# Designing an antibody Fv against a bacterial DUF4160 protein

This site on a bacterial DUF4160 domain-containing protein posed a mixed chemical problem. Nonpolar side chains on loops and strands lay beside a helical surface bearing both positive and negative charges. A binder had to cover the greasy parts without leaving polar groups stranded.

Target sequence: MPTLSMFFGIIVQMNYRNEHNPPHIHATYQGHRASYDFDGNVTAGEPLPRKQHRILVAWIELHREELEANWTLAMNNEPIYPIAPLAL

Starting Fv: VH: EVQLVESGGGLIQPGGSLRLSCSASEFISRPSAQTWVRQAPGKGLEWVSIIITSDLALYADSVKGRFSISRDDSRNTLYLQMNSLRAEDTAVYYCARIFALQLGGGGYVIIEIWGQGTMVTVSS VL: QSALTQPPSASGSPGQSVTISCTGTRSDIGGLGYVSWYQQHPGKAPKLIISEVSKRPSGVPARFSGSKSGNRASLTVSGLQTEDEADYYCSSTDRSKNQKVFGTGTKVTVL

A model of the two together, with the target as the first chain:
């Protein structure tokens, strides 16, 4: 599962070829795992801990267009590209 | 090239308030983050605060509850409201903007643009 | 509130290499943590010279390189030039606090 970005201890990944699910990413933080849609809603698992959840939702908002483009590439089995981390 | 200019510094007594401003000379794109960093005379850099979205701002422990970061997108301006000022807040205050620029072939580059700072002196 | 630890000074002659260490913890530099490096000339604002451990922003000479191992990051300036005389700061994110932290700073002198 390719990694799209890492920031604030969060790892963001996207699967190839998942035509049965709406657009989503997988997020991992210190053993916590959840799937988020591109509106920042949790679609599987439990939300990341409160502070990391807020950070991830902000990153999704900033990069919605890049996430949508990568999802299209992934569903067409084309190479996806990394997205800029939240920088401090 | 974008230039950042801080203003609002000066001499203030302990317990006073100041509002710092940081204006950009032109718009390139929406920055991914905007931050304040301070440096006491002869000392190192100390992170103060960052604003990432209208709903997400983070603060150093030394300023929580006293300082508030905000932005006005229509004026392309970043603010730092500083209340209950103390002698240890004496520093040059820099603003910085962080940009994540998408490359045409995929990938990205990070660009940071810094202002030249404004001096805040908190003294009796 | 904790700062990353750097040596207070380092020096080299033109053409030599200087390496600056930056020591933190597993909550900032360690693991999958990122490290940035800043250069600051006297009276000037800091300038980002390394991001994400080892990436050089556009316009930063190839003689600047960054790396990390464990809780320790390193900046190497090879082919040292007189304009490299400056203060250097490392930085990372303390992931337990979601706060940026700077190193204590290193003054590099070109002999």
């Amino acid at each position: 599962m390719p990694t799209l970005s890492m920031f604030f201890g969060i790892i963001v990944q996207m699967n190839y070829r998942n035509e049965h699910n709406p657009p989503h990413i997988h997020a991992t933080y210190q053993g916590h795992r959840a799937s988020y849609d591109f509106d920042g809603n949790v679609t599987a698992g439990e939300p990341l801990p409160r502070k990391q959840h807020r950070i991830l939702v902000a990153w999704i908002e900033l990069h919605r267009e890049e996430l949508e483009a990568n999802w299209t590439l992934a569903m067409n089995n084309e190479p996806i590209y990394p997205i800029a981390p939240l920088a401090l | 090239e974008v230039q950042l200019v801080e203003s609002g510094g000066g001499l203030i007594q302990p317990g006073g308030s100041l509002r710092l401003s940081c204006s950009a000379s032109e718009f390139i794109s929406r920055p991914s983050a905007q931050t304040w960093v301070r440096q006491a005379p002869g000392k190192g850099l100390e992170w103060v605060s960052i604003i990432i979205t209208s709903d997400l701002a983070l603060y150093a422990d030394s300023v929580k509850g006293r300082f508030s970061i905000s932005r006005d997108d229509s004026r392309n301006t970043l603010y730092l409201q500083m209340n209950s000022l103390r002698a240890e807040d004496t520093a040059v205050y820099y603003c910085a903007r962080i940009f994540a620029l998408q490359l045409g072939g995929g990938g990205y580059v990070i660009i940071e643009i810094w202002g030249q700072g404004t001096m805040v002196t908190v003294s009796s | 509130q904790s700062a990353l630890t750097q040596p207070p000074s380092a020096s080299g002659s033109p053409g030599q290499s200087v390496t600056i260490s930056c020591t933190g913890t597993r909550s900032d530099i360690g693991g999958l943590g990122y490290v940035s490096w800043y250069q600051q000339h006297p009276g000037k604002a800091p300038k980002l010279i390394i991001s994400e451990v080892s990436k050089r922003p556009s316009g930063v000479p190839a003689r600047f390189s960054g790396s990390k191992s464990g809780n320790r990051a390193s900046l190497t300036v090879s082919g040292l030039q007189t304009e490299d005389e400056a203060d250097y700061y490392c930085s990372s994110t303390d992931r337990s606090k979601n706060q940026k932290v700077f190193g204590t700073g290193t003054k590099v002198t070109v002999l």

Every structure and effect on binding here came from computational prediction, not measurement. Residues are numbered sequentially along each chain, and those of the binder are labelled VH or VL.

## Trial 1: VH G104P and VL S96D/N98Y

VL N98 lay against target F8 and I55 and hydrogen-bonded to Q52, while VH G104 and VL S96 made no lasting contact. The variant ranked better and became the running best.

VL Y98 kept those partners and added target K51. Its ring may have covered more surface, or proline may have stiffened CDR-H3, but their contributions could not be separated.

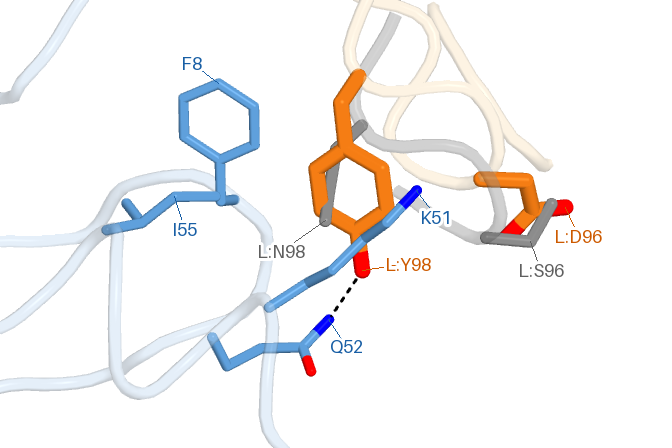
VL N98Y and S96D with target F8, K51, Q52 and I55, showing old side chains in gray, new ones in orange and target residues in blue. The close-ups each come from a single predicted structure, whose polar contacts are dashed; only those that persist from model to model count as bonds in the text.

## Trial 2: VH A33M/G107F and VL Y34I/K100W

VH A33 grazed target A87, and VH G107 grazed Y81 and P82. VL Y34 and K100 hydrogen-bonded to the backbone of target M6 and L88, respectively, and rested on P85 and L88. The result was a large predicted loss.

No reliable pose emerged. Added bulk and the removal of hydrogen-bonding groups were both plausible causes.

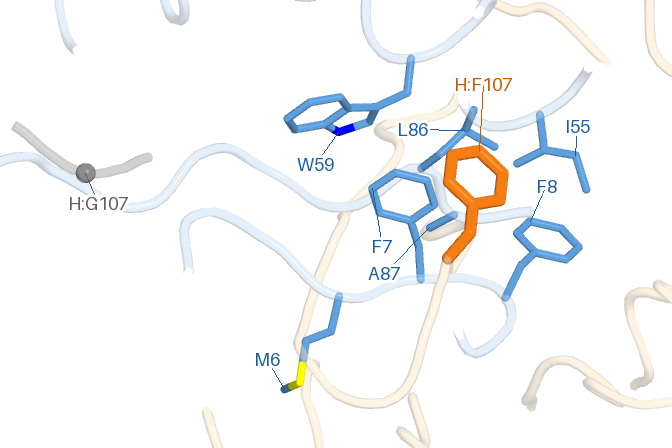
VH G107F, overlaid on the earlier pose, with target M6, F7, F8, I55, W59, L86 and A87.

## Trial 3: VL Y34L

This mutation tested VL Y34, with its hydrogen bond to target M6 and its contact with P85, on its own. The ranking was essentially unchanged, and tyrosine stayed.

Leucine still covered target P85, although the M6 bond disappeared, as did a backbone bond from VH G105 to target Y81. Nonpolar contact apparently sufficed here.

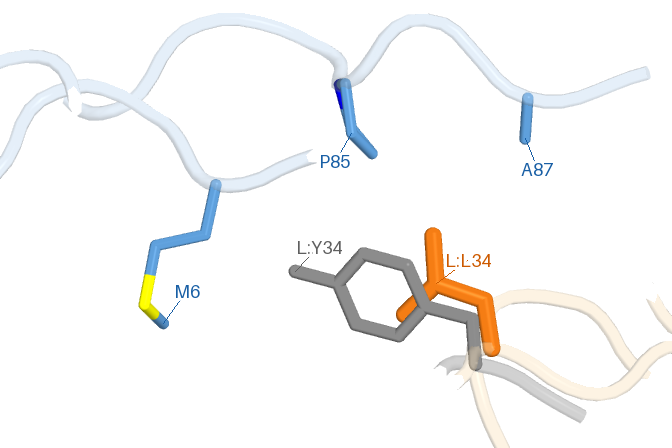
VL Y34L with target M6, P85 and A87.

## Trial 4: VH Y108E

VH Y108 stretched across the target loop from P82 to P85. The glutamate variant was a poorer predicted binder.

VH E108 touched only target A84, hydrogen-bonding to its backbone, and sat near the like-charged E66. Lost ring coverage and repulsion probably outweighed that bond and a new salt bridge between VH R30 and target E65.

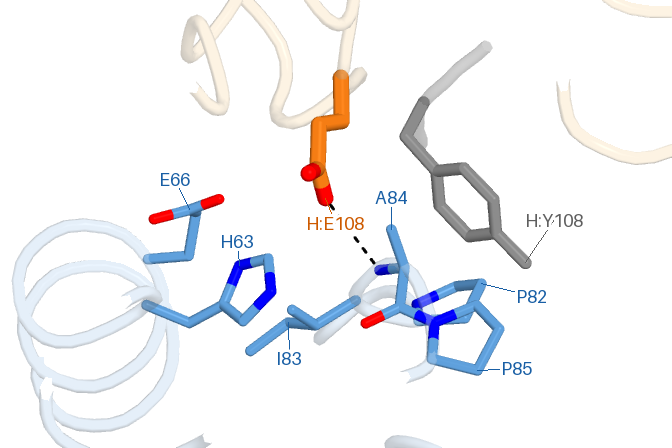
VH Y108E with target H63, E66 and P82 to P85.

## Trial 5: VH Q102Y/G107V and VL E52A/Y98D

VH Q102 brushed target E66, and VH G107 brushed Y81 and P82. VL E52 rested on target P85, and VL Y98 met F8, K51, Q52 and I55. This combination ranked far lower.

The model gave no dependable complex. Larger residues may have distorted CDR-H3, but no single mutation could be blamed.

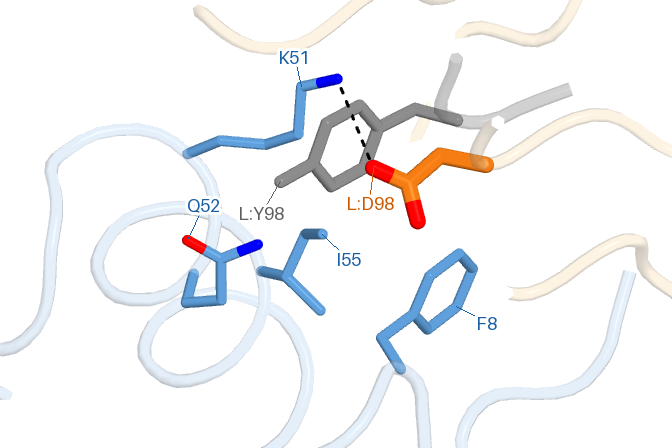
VL Y98D with target F8, K51, Q52 and I55.

## Trial 6: VH Q34M/V109T and VL R95E/Y98N

Neither VH residue held a stable contact, whereas VL R95 and Y98 both leaned on target F8. A much poorer predicted binder resulted.

Its placement was uncertain, so contacts offered no explanation. The VH mutations could have acted indirectly, through loop shape.

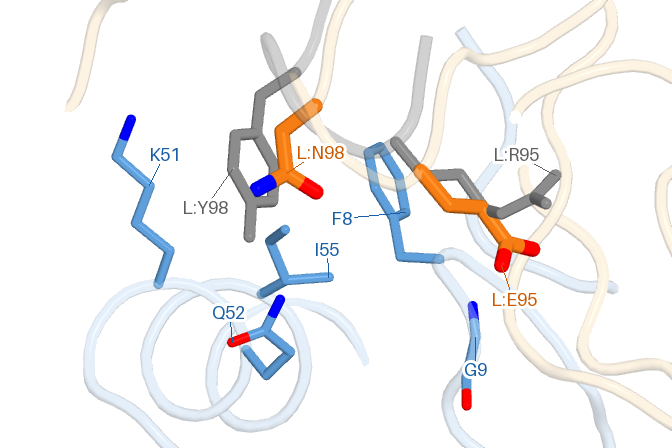
VL Y98N and R95E, overlaid on the earlier pose, with target F8, G9, K51, Q52 and I55.

## Trial 7: VH T53L

VH T53 nestled against target A58, E61 and L62. With leucine there, the design ranked worse.

VH L53 reached only target L62, and nearby VH I52, L56 and L58 each lost contact with a partner. The longer side chain probably pushed CDR-H2 off the helix, cancelling any benefit of greater hydrophobicity.

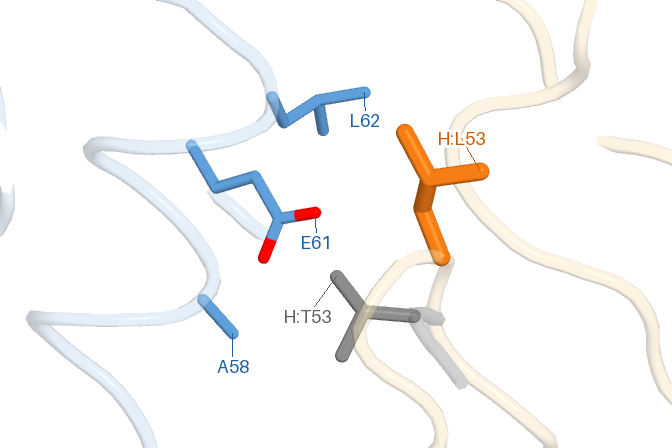
VH T53L with target A58, E61 and L62.

## Trial 8: VH T53Y and VL E52D/T93S/Y98N

VH T53 sat on the target helix and VL E52 on target P85. VL T93 touched target F8 and L88, and VL Y98 spanned F8, K51, Q52 and I55. The predicted loss was large.

VH Y53 gave up target A58, and VH D55 lost its backbone bond to R54. The shorter VL residues all withdrew: D52 from target P85, S93 from F8, and N98 from Q52 and I55. Crowding in VH and gaps in VL may have compounded each other.

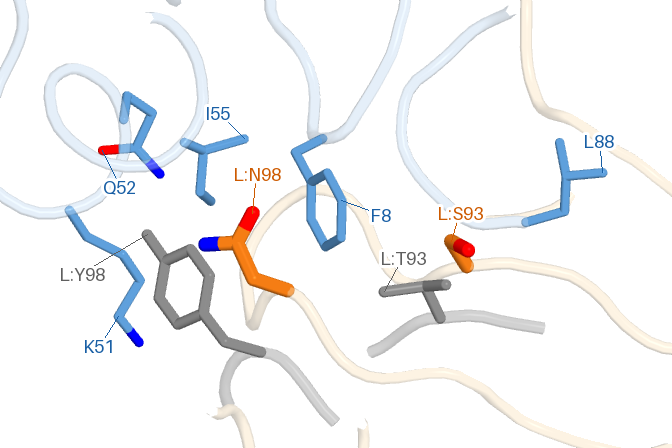
VL Y98N and T93S with target F8, K51, Q52, I55 and L88.

## Trial 9: VH L56V and VL Y34F/Y98Q

VH L56 covered target I55 and A58, VL Y34 bonded to M6, and VL Y98 also reached I55. The variant ranked lower.

VH V56 shifted to target R54, and VL F34 kept only P85. VL Q98 bonded to the target F8 backbone but left Q52 and I55. Since the M6 bond had been dispensable in trial 3, uncovering the helix seemed the likelier cost.

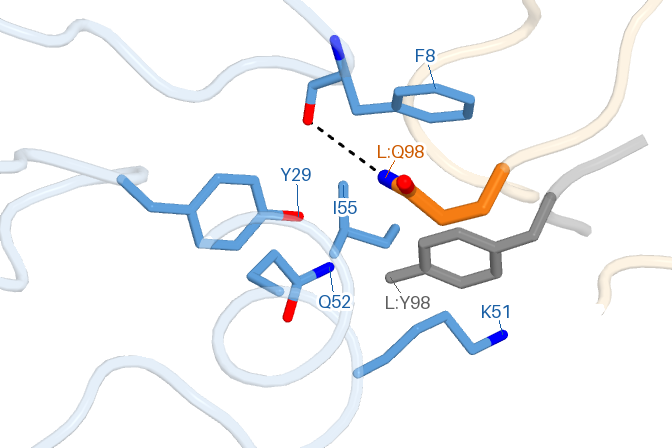
VL Y98Q with target F8, Y29, K51, Q52 and I55.

## Trial 10: VH S32L/L58G and VL L32T/Y98E

VH S32 skimmed target L62, VH L58 met L88, VL L32 met I11, and VL Y98 lay between F8 and the helix. Together the mutations gave a far poorer predicted binder.

No trustworthy pose was found. Stripping several hydrophobic side chains from the interface at once was a possible cause.

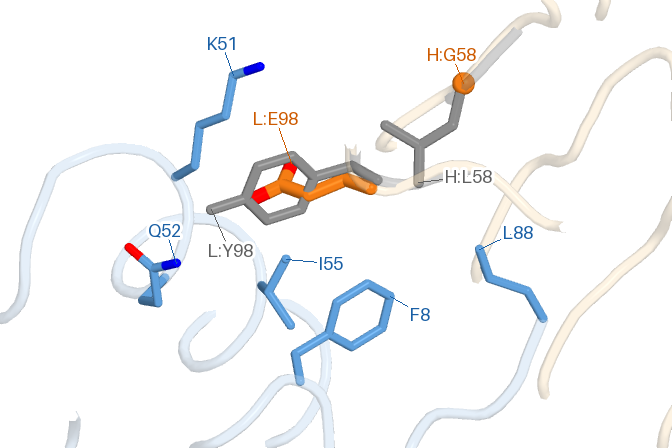
VL Y98E and VH L58G, overlaid on the earlier pose, with target F8, K51, Q52, I55 and L88.

## Trial 11: VH A33K/D55S and VL Y98N

VH A33 lay at the edge of target A87, VH D55 made a backbone bond to R54, and VL Y98 covered F8 and I55. This set ranked far worse.

The complex could not be placed reliably. The starting design had accommodated VL N98, so suspicion fell partly on VH, where a long, charged lysine may have fitted badly.

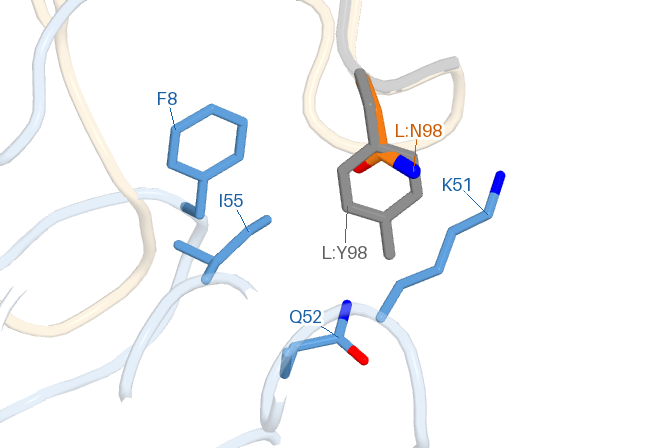
VL Y98N, overlaid on the earlier pose, with target F8, K51, Q52 and I55.

## Trial 12: VH A33S

Here VH A33, only marginally in contact with target A87, changed alone. Serine brought a predicted gain and entered the running best.

VH S33 grazed target L62, which VH P31 now contacted in place of VH T53, and the VH G105 bond to target Y81 vanished. A subtle resettling of CDR-H1 was possible, but these contacts did not clearly explain the gain.

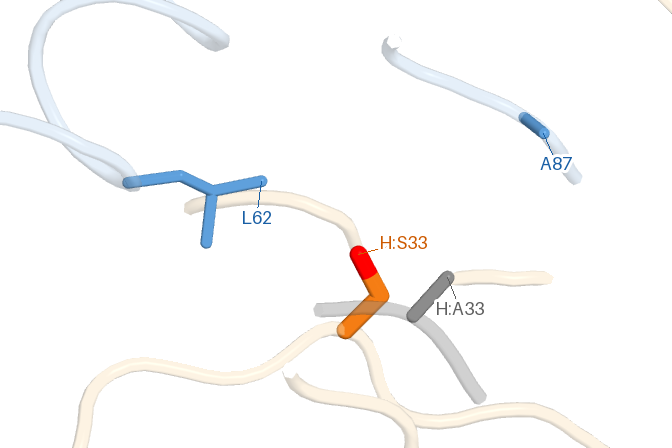
VH A33S with target L62 and A87.

## Trial 13: VL Q99D

VL Q99 made only glancing contact with target L88. Aspartate nevertheless caused a large predicted loss.

With no credible pose, the reason remained open. L88 ended the target chain, so its terminal carboxylate may have repelled the new charge, or CDR-L3 may have changed shape.

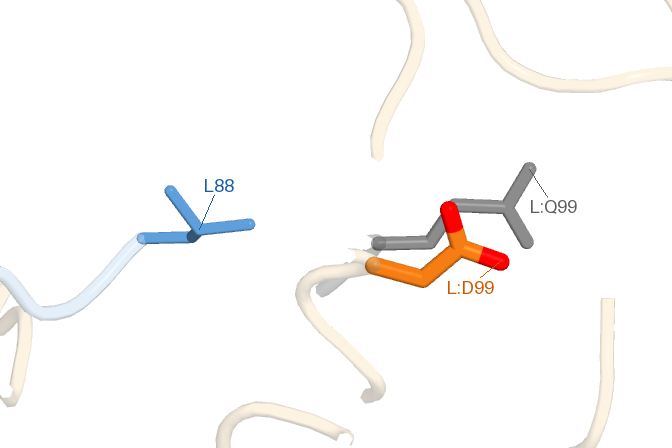
VL Q99D, overlaid on the earlier pose, with target L88.

## Trial 14: VH P31T/I50Q and VL Y34G

VH P31 rested on target L62, VH I50 on L88, and VL Y34 on P85 while bonding to M6. The design ranked far below the running best.

VH T31 only skimmed target L62, and VH Q50 set a polar group against L88. VL G34 lost its contacts, and VL E52 also left target P85. Unlike leucine in trial 3, glycine probably left a gap over that proline.

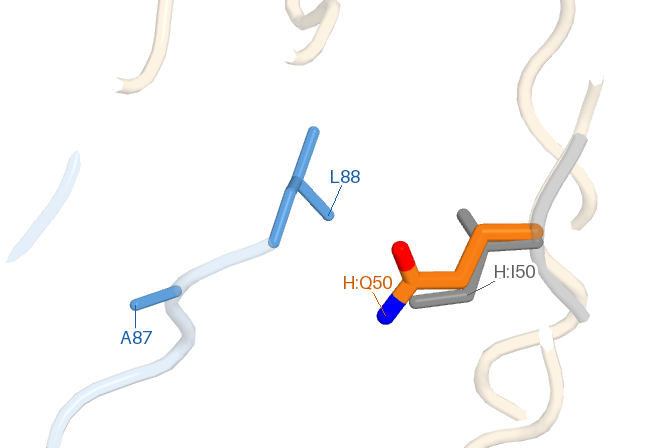
VH I50Q with target A87 and L88.

## Trial 15: VH A100S and VL I29V/R95E/Y98D

VH A100 grazed target A84, and VL I29 had no persistent partner. VL R95 lay on target F8, and VL Y98 met F8, K51, Q52 and I55. The variant was a better predicted binder and became the running best.

VL D98 formed a salt bridge with target K51. VL E95 stayed on target F8, hydrogen-bonded to its backbone, and made a backbone bond to K51. VL L32 gained target M6 and F7, VL Y34 gained A87, and VH S100 lightly touched H63, E66 and A84.

A more acidic CDR-L3 plausibly complemented the target lysine. However, VL Y98D and R95E had each appeared in heavily losing combinations, so their value may have depended on context, and neither was tested alone.

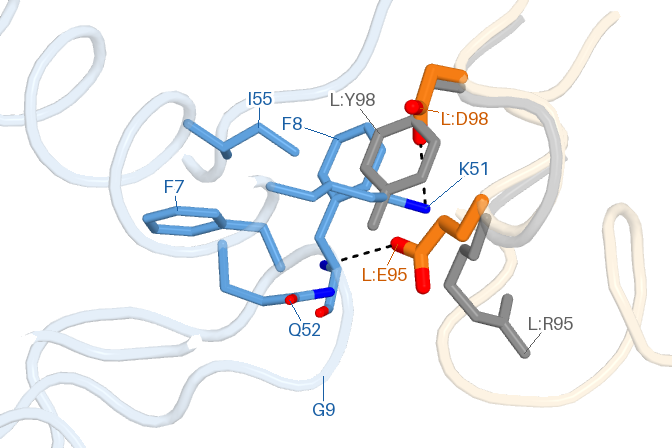
VL Y98D and R95E with target F7, F8, G9, K51, Q52 and I55.

## The resulting design

The overall best came from trial 15 and carried VH A33S/A100S/G104P and VL I29V/R95E/S96D/N98D. It ranked far higher than the start, with a confidently predicted interface.

Final Fv: VH: EVQLVESGGGLIQPGGSLRLSCSASEFISRPSSQTWVRQAPGKGLEWVSIIITSDLALYADSVKGRFSISRDDSRNTLYLQMNSLRAEDTAVYYCARIFSLQLPGGGYVIIEIWGQGTMVTVSS VL: QSALTQPPSASGSPGQSVTISCTGTRSDVGGLGYVSWYQQHPGKAPKLIISEVSKRPSGVPARFSGSKSGNRASLTVSGLQTEDEADYYCSSTDEDKDQKVFGTGTKVTVL

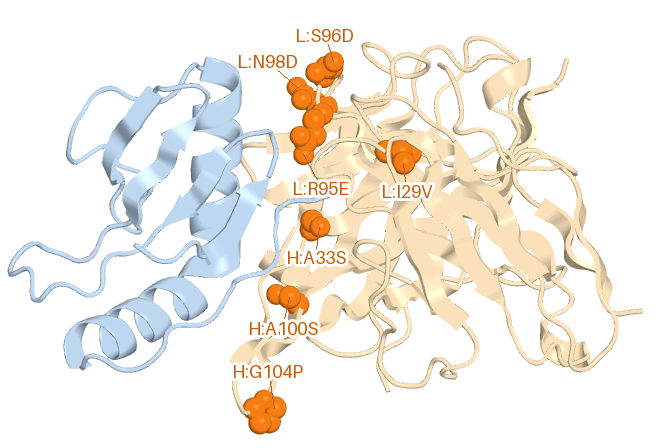
The whole final complex, with the target pale blue, the binder pale orange and side chains that differ from the start as orange spheres.

## What this target wants from a binder

The predictions favored nonpolar cover for the target's C-terminal stretch: an aromatic ring at VH 108 over P82 to P85, tyrosine or leucine at VL 34 over P85, and VH I50, I52 and L58 around L86 and L88. VL T93 and K100 added hydrogen bonds to the target L88 backbone.

Along the target helix, they favored a compact threonine at VH 53, leucine at VH 56 and a small serine at nearby VH 33. Acidic residues at VL 95 and 98 suited target F8 and K51, at least in the final combination.

The clearest things to avoid were glutamate at VH 108, aspartate at VL 99 and extra bulk at VH 53. Large residues at VH 33 or 107 and glycine at VL 34 also looked risky, although they appeared only alongside other mutations.